Student: The target is a lipocalin-like domain-containing protein from Segetibacter: MKKSFFCLLLITLVSGSIKAQLANSKWKGVLELGSPVNVSFEFGKDTLAVMNLDQSSVLETMIYKVTNSTFTLVKVSGQSDCETSTIGKYKYEIKENTLILTTIEDVCEDRGPVLNNLKLVKNT

The starting nanobody, numbered sequentially like the target, is: DVQLQESGGGLVQAGGSLRLSCAASGSTSGIYIVGWWRQAPGKEREFVARIIKNLGTQLADSVKGRFTISIDSAENTLALQMNRLKPEDTAVYYCFAIGDEQYWGQGTQVTVSS

Co-folded model of the target and the binder:
């Protein structure tokens, strides 16, 4: 309580230490797409691009939005069969250099099961 | 909560034009995608056009060059200008938005006679 209250009162003095940890970051891992594919999850300000590192190509581009400790994904373009109206909802956890995704609700079979319990490692 | 209401549908001869409008009410500040889908009798709904905040516009291949999507800032409405209409464009057209949830209008009928 004392630290939490003190932080809320003095956060204006300690300039904006809490920022979105995903924006402008890159994370590497492996997706199971029938076979393992080396990928980079590249977060921009409002977009997530999933890069195929084995073929130097883009697998998927999505819009991401962050609310509390969850985020949502909506397809912009790419190779999945996801409808562009489908909202995928995920929990994310960042532990040092590891990003862990857990699917809350995503009816797209090309996305929901693929991203559930996915571990990614920060790339610079 | 967001409510969407379409207007501007009707009957038009092939080659003609129609302009659809969509008005939104409720808590619209969180909306970041707005657009149009359509559904012909006996078919699955299909994407027509959308505007994605900070990314721009996407149109289905079947309507590129004929349809234009825009936001009318004076009326605060979403518009779909449909030109060179074909019988294949006959459908119920739904206004669509994404924010914290998906939002759909009730639909407006567009009928293109040959």
């Amino acid at each position: 309580m004392k630290k939490s209250f003190f932080c809320l009162l003095l956060i204006t003095l300690v300039s904006g230490s809490i920022k979105a940890q995903l924006a402008n970051s890159k994370w590497k891992g492996v997706l199971e797409l029938g076979s393992p594919v080396n990928v980079s999850f590249e977060f921009g300000k409002d977009t997530l691009a999933v890069m195929n590192l084995d073929q130097s190509s883009v697998l998927e581009t999505m819009i991401y939005k962050v609310t509390n400790s969850t985020f949502t994904l909506v397809k912009v373009s790419g190779q999945s069969d996801c409808e562009t109206s489908t909202i995928g909802k995920y929990k994310y956890e960042i532990k040092e250099n590891t990003l862990i995704l857990t699917t809350i609700e995503d009816v797209c079979e090309d996305r929901g099961p693929v991203l559930n319990n996915l571990k990614l490692v920060k790339n610079t | 909560d967001v409510q969407l209401q379409e207007s501007g549908g009707g009957l038009v001869q092939a080659g003609g034009s129609l302009r659809l409008s969509c008005a939104a009410s409720g808590s619209t500040s969180g909306i970041y995608i707005v657009g149009w889908w359509r559904q012909a009798p006996g078919k699955e709904r299909e994407f027509v056009a959308r505007i994605i905040k900070n990314l721009g516009t996407q149109l289905a291949d079947s309507v590129k060059g004929r349809f234009t999507i825009s936001i009318d800032s004076a009326e605060n409405t979403l518009a779909l200008q449909m030109n060179r209409l074909k019988p294949e464009d006959t459908a119920v057209y739904y206004c669509f938005a994404i924010g914290d949830e998906q939002y759909w209008g009730q639909g407006t009928q567009v009928t293109v006679s040959s």

Tutor: Every structure and outcome here is a computer prediction, with no laboratory measurement behind it.

Student: The first mutant is N54->P. In the binder's CDR2, N54 hydrogen bonds to target D46. What happens?

Tutor: Predicted binding is essentially unchanged, so the starting sequence remains the working design. Proline rests against D46, and binder L55 gains contact with target V76. The added packing may offset the lost hydrogen bond.

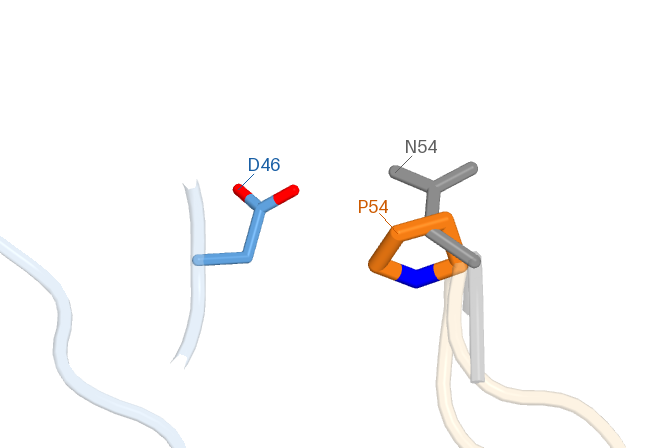
N54->P beside target D46, with the old side chain gray, the new one orange and target residues blue. Throughout, dashed lines are the polar contacts of just the one model drawn; only those that persist from model to model count as bonds in the text.

Student: What about R50->L? This CDR2 arginine hydrogen bonds to the backbone of target K75 and T84, and lies against T84.

Tutor: It is predicted to be very harmful, and R50 stays. No reliable pose emerges. Leucine is shorter and its side chain cannot donate hydrogen bonds, so it probably removes an anchor to the target's backbone.

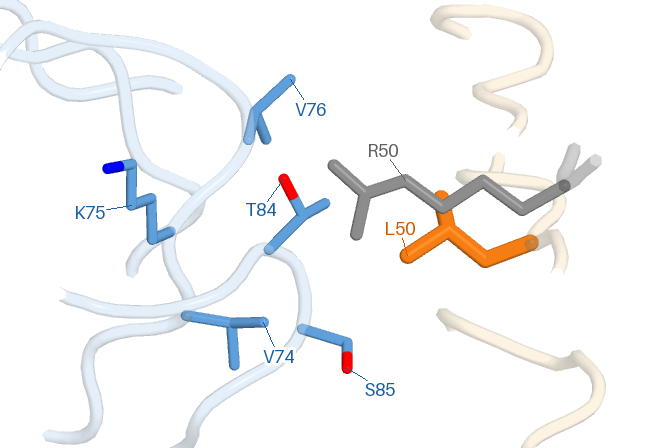
R50->L with target K75, T84 and their neighbors.

Student: Next is S29->L + L55->Y. S29 in CDR1 has no lasting target contact, while L55 in CDR2 touches target T47 and I63.

Tutor: This mutant comes out ahead in the prediction, and both changes enter the working design. L29 finds no steady partner either, but Y55 keeps both contacts and adds target V76. The broader ring plausibly covers this strand surface better, though this mutant alone cannot separate the two changes.

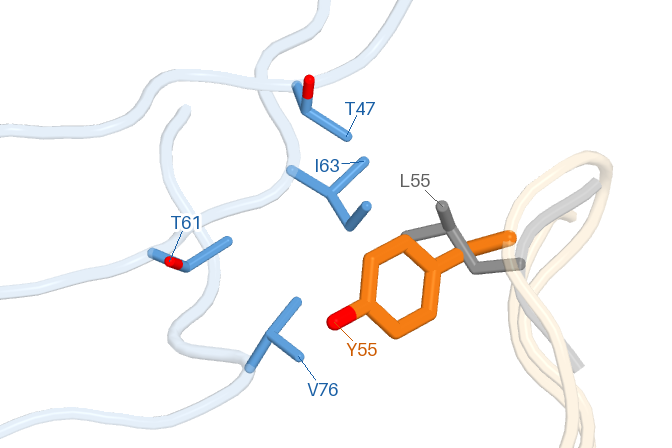
L55->Y among target T47, T61, I63 and V76.

Student: In CDR3, Q102 hydrogen bonds to the backbone of target S85. How does Q102->N fare?

Tutor: Predicted binding is sharply reduced, and the change is not kept. The shorter amide still makes that bond and also touches target I87, so the contacts do not explain the loss.

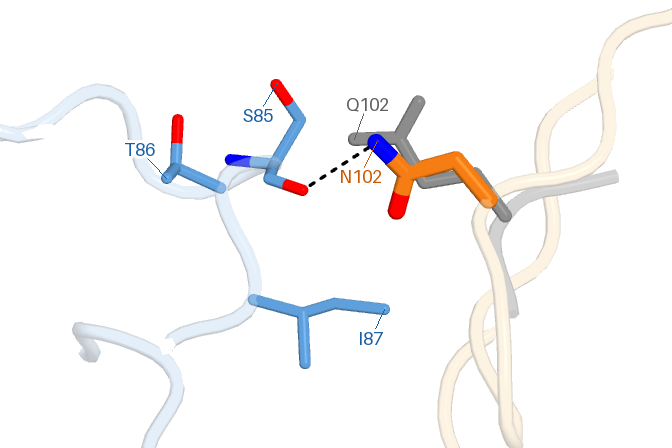
Q102->N near target S85, T86 and I87.

Student: And F96->H? That CDR3 phenylalanine sits against target S85.

Tutor: It is predicted to stabilize the complex, so H96 joins the working design. Histidine meets the same serine. A smaller, more polar ring may suit this polar loop residue, although no new hydrogen bond appears.

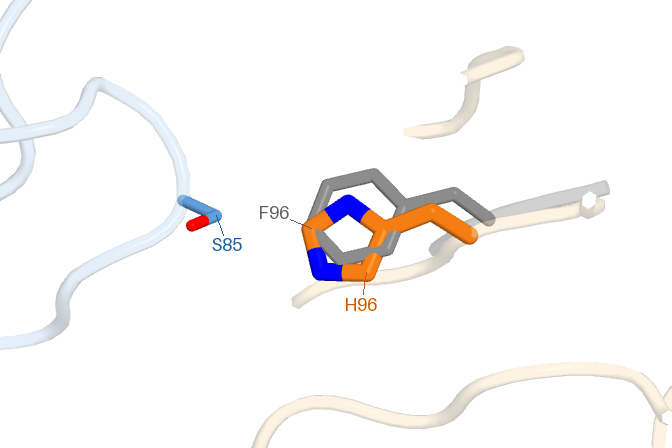
F96->H next to target S85.

Student: Now Y32->M + Q102->M. Y32 in CDR1 lies against target I63 and K65. Binder Q102 bonds to the target's S85 backbone and now touches I87.

Tutor: The pair is far inferior by the score and is dropped. The binder cannot be placed with confidence. Losing the aromatic ring, the hydrogen-bonding amide or both could be responsible.

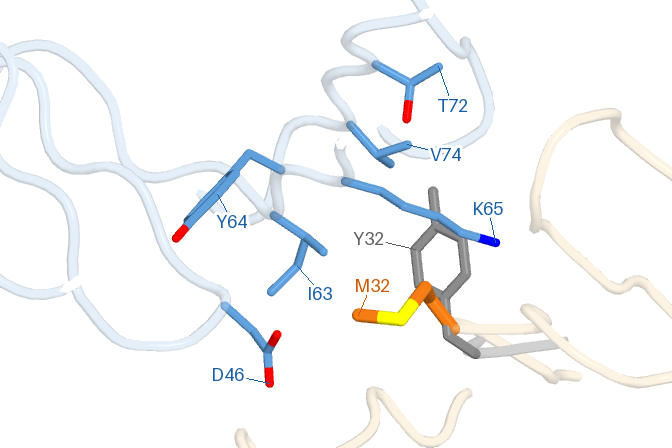
Y32->M with target I63, K65 and nearby residues.

Student: What does the reversal Y55->L do? The binder's tyrosine spans target T47, I63 and V76.

Tutor: Predicted binding is reduced, so Y55 stays. Leucine touches only V76, which binder I52 now contacts too. Because binder L29 is still present, this mutant isolates the tyrosine's benefit, which likely comes from its wider coverage.

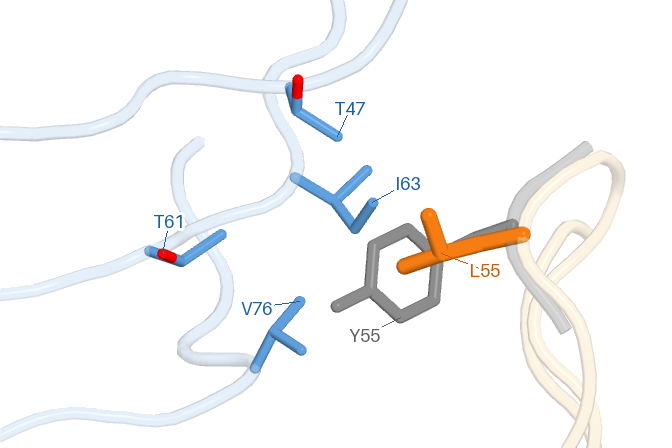
Y55->L among target T47, T61, I63 and V76.

Student: Consider Y32->F + I98->V. Binder Y32 meets target I63 and K65, and I98 in CDR3 nestles against target V74, S85 and I87.

Tutor: Together they are predicted to destabilize the complex greatly, and neither is kept. There is no trustworthy pose, although only a hydroxyl and a methylene group are removed. That suggests a close fit at one or both sites, without telling us which.

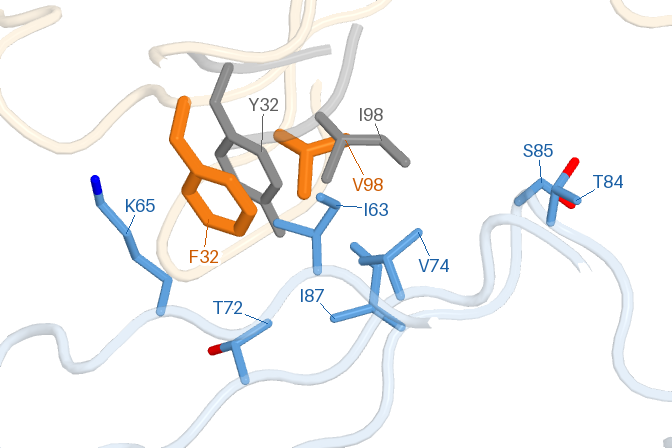
Y32->F + I98->V with target residues including I63, K65, V74, S85 and I87.

Student: And Y32->D alone, replacing the ring that lies on target I63 and K65?

Tutor: That falls far behind in the prediction, so Y32 remains. No convincing arrangement is found. Aspartate might in principle pair with the lysine, but it probably cannot replace a ring lying across isoleucine and the lysine's hydrocarbon stem.

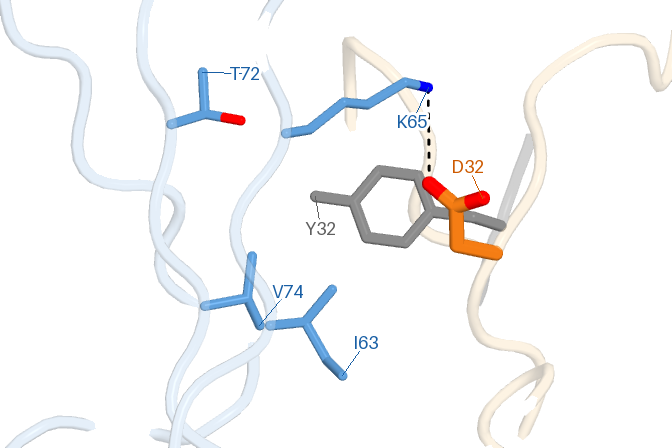
Y32->D near target I63, K65, T72 and V74.

Student: How about R50->S, at the arginine that bonds to the backbone of target K75 and T84?

Tutor: Predicted binding is greatly reduced, and the working design keeps R50. The pose is again uncertain. Serine can hydrogen bond but is probably too short to bridge these sites. Along with the leucine result, this points to a need for arginine's reach and multiple donors.

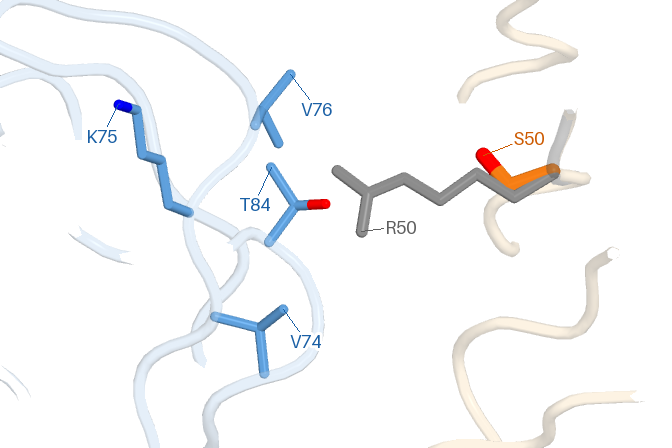
R50->S laid onto the earlier design's pose, with target V74, K75, V76 and T84.

Student: Next comes Q58->P + G99->A. Q58 in CDR2 hydrogen bonds to the backbone of target V76, and G99 in CDR3 just grazes target I87.

Tutor: This mutant is predicted to be harmful and is set aside. Neither new residue holds a target contact. Proline cannot donate glutamine's hydrogen bond, and alanine may restrict a loop shape that glycine allows, but their effects cannot be separated.

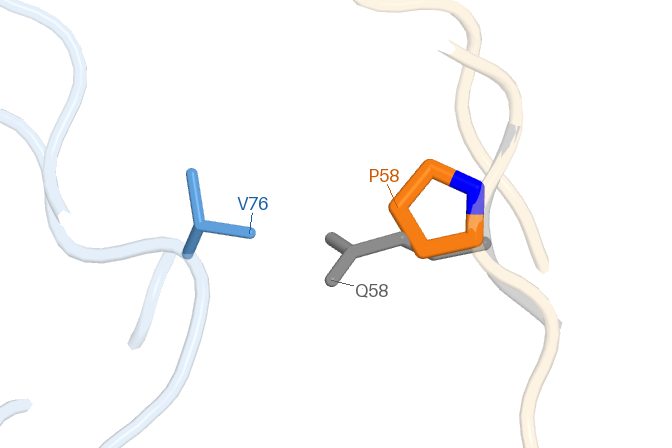
Q58->P beside target V76.

Student: What about Q102->N on the present working design? Here the glutamine bonds to the target's S85 backbone and touches I87.

Tutor: This time predicted binding is improved, and N102 is carried forward. The pose shifts, keeping the S85 bond but giving up this residue's I87 contact. Binder I33 also leaves target V74, and binder E101 loses a salt bridge to target K89, so the contacts offer no clear reason for the gain. The only sequence difference from the earlier Q102->N mutant is H96, which suggests that positions 96 and 102 depend on each other.

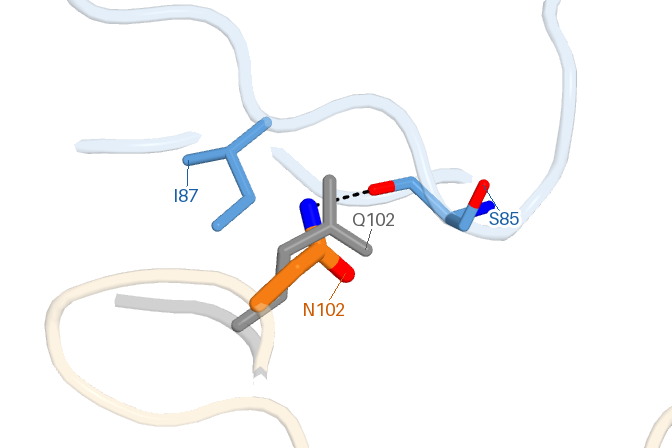
Q102->N with the old binder laid onto the new pose, near target S85 and I87.

Student: Then what does N102->D do to a binder whose asparagine bonds to the backbone of target S85?

Tutor: It is predicted to be strongly harmful, so N102 stays. No dependable pose results. Aspartate is similar in size but negatively charged and lacks the amide's donor, so it may be unable to make that bond.

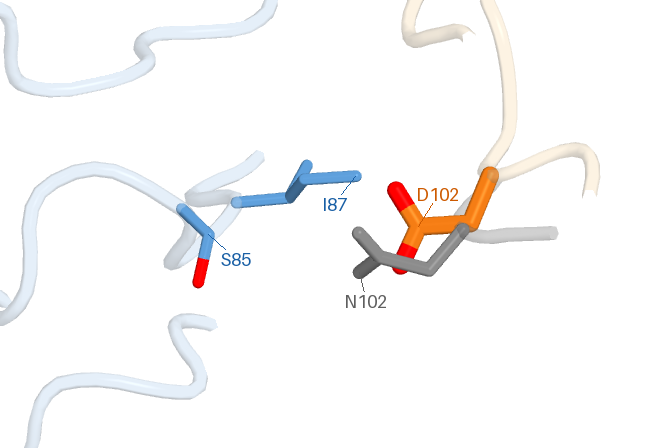
N102->D near target S85 and I87.

Student: K53 in CDR2 leans on target T12. How does K53->N turn out?

Tutor: It is much inferior by the score, and K53 is retained. The binder's placement becomes uncertain. Lysine's length or charge may matter beside the target's helix, though that modest contact hardly explains so large a loss.

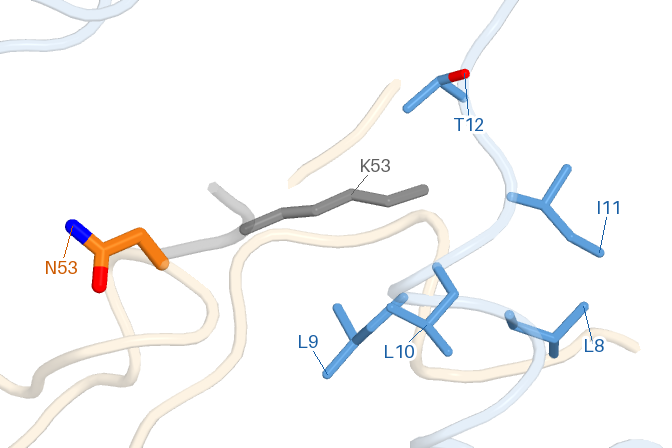
K53->N laid onto the earlier design's pose, with target L8 through T12.

Student: And Y55->R, at the ring covering target T47, I63 and V76?

Tutor: It is predicted to destabilize the complex severely, so tyrosine stays. The pose moves, and arginine only brushes those residues and target T61. A flexible, charged side chain seems a poor substitute for a flat ring on this largely nonpolar patch.

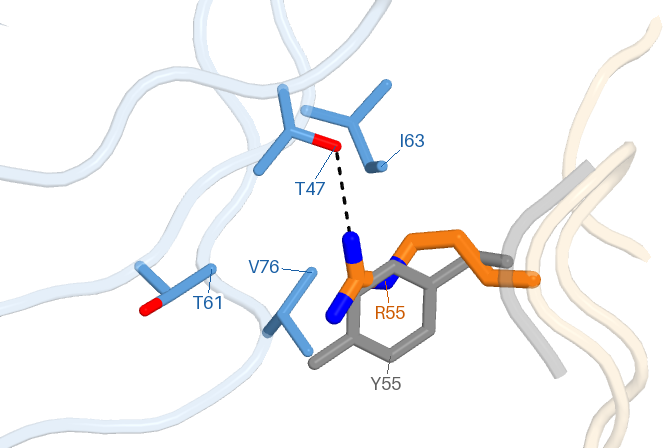
Y55->R among target T47, T61, I63 and V76.

Student: What about N102->R, replacing the amide bonded to the target's S85 backbone?

Tutor: Predicted binding is much reduced, and the change is discarded. In a shifted pose, arginine keeps the bond and reaches target I87, while binder I33 regains target V74. These added contacts do not account for the loss, though arginine's bulk or charge might.

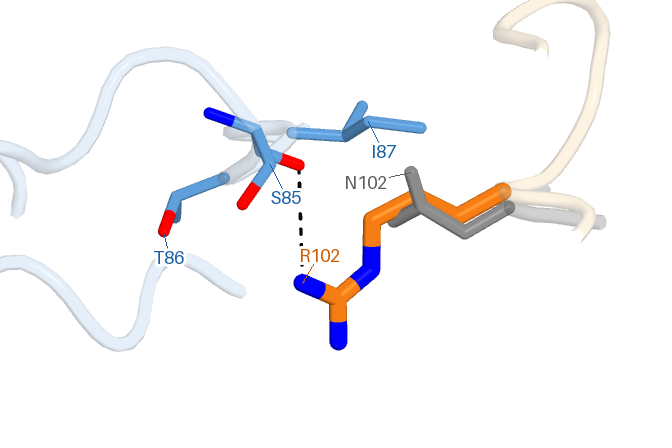
N102->R near target S85, T86 and I87.

Student: Binder Q58 hydrogen bonds to the backbone of target V76. What follows from Q58->Y?

Tutor: The mutant comes out far behind in the prediction, so Q58 remains. Tyrosine presses against V76 without the bond, and the binder moves. Binder R50 gains a hydrogen bond to target T84 but loses the one to the K75 backbone, and binder N54 loses its bond to target D46. The bulky ring probably pushes CDR2 out of position.

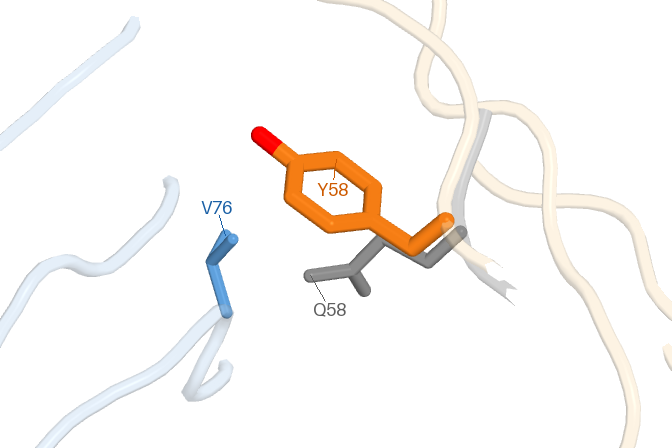
Q58->Y beside target V76.

Student: Which design is best overall?

Tutor: The one carrying S29->L + L55->Y + F96->H + Q102->N. It is far superior to the start by the score, and its interface is confidently predicted: DVQLQESGGGLVQAGGSLRLSCAASGSTLGIYIVGWWRQAPGKEREFVARIIKNYGTQLADSVKGRFTISIDSAENTLALQMNRLKPEDTAVYYCHAIGDENYWGQGTQVTVSS

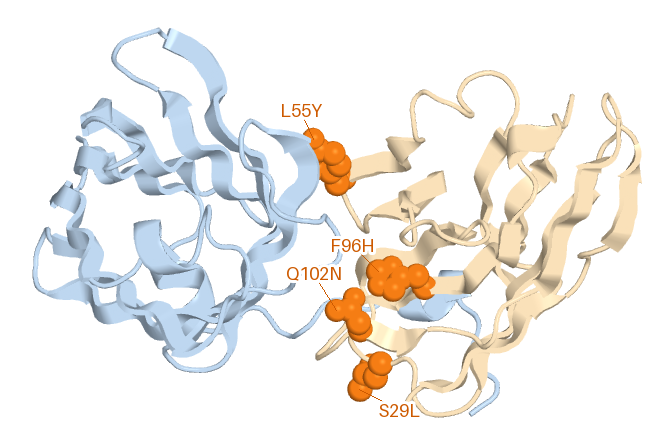
The final complex, with the target pale blue, the binder pale orange and side chains that differ from the start as orange spheres.

Student: So what does this target want from a binder?

Tutor: The predictions favor broad packing over the target's strands. Binder Y55 covers target T47, I63 and V76 better than leucine or arginine does, with binder I52 alongside, and binder Y32 lies across target I63 and K65. Binder I98 spans target V74, S85 and I87, though its contribution is never isolated.

They also favor side chains that can hydrogen bond to the target's backbone: binder R50 to K75 and T84, binder Q58 to V76, and binder N102 to S85. Asparagine is preferred at 102 when the binder has histidine at 96, but glutamine is preferred with phenylalanine there. Lysine is worth keeping at binder position 53, whereas L29 has no demonstrated role.

The predictions argue against shortening binder R50 or K53, putting aspartate at 32, arginine at 55 or tyrosine at 58, and placing either charge at 102. Even trimming Y32 and I98 together is strongly disfavored. Extra contacts alone do not ensure better predicted binding, since side-chain length, chemistry and the surrounding sequence all appear to matter.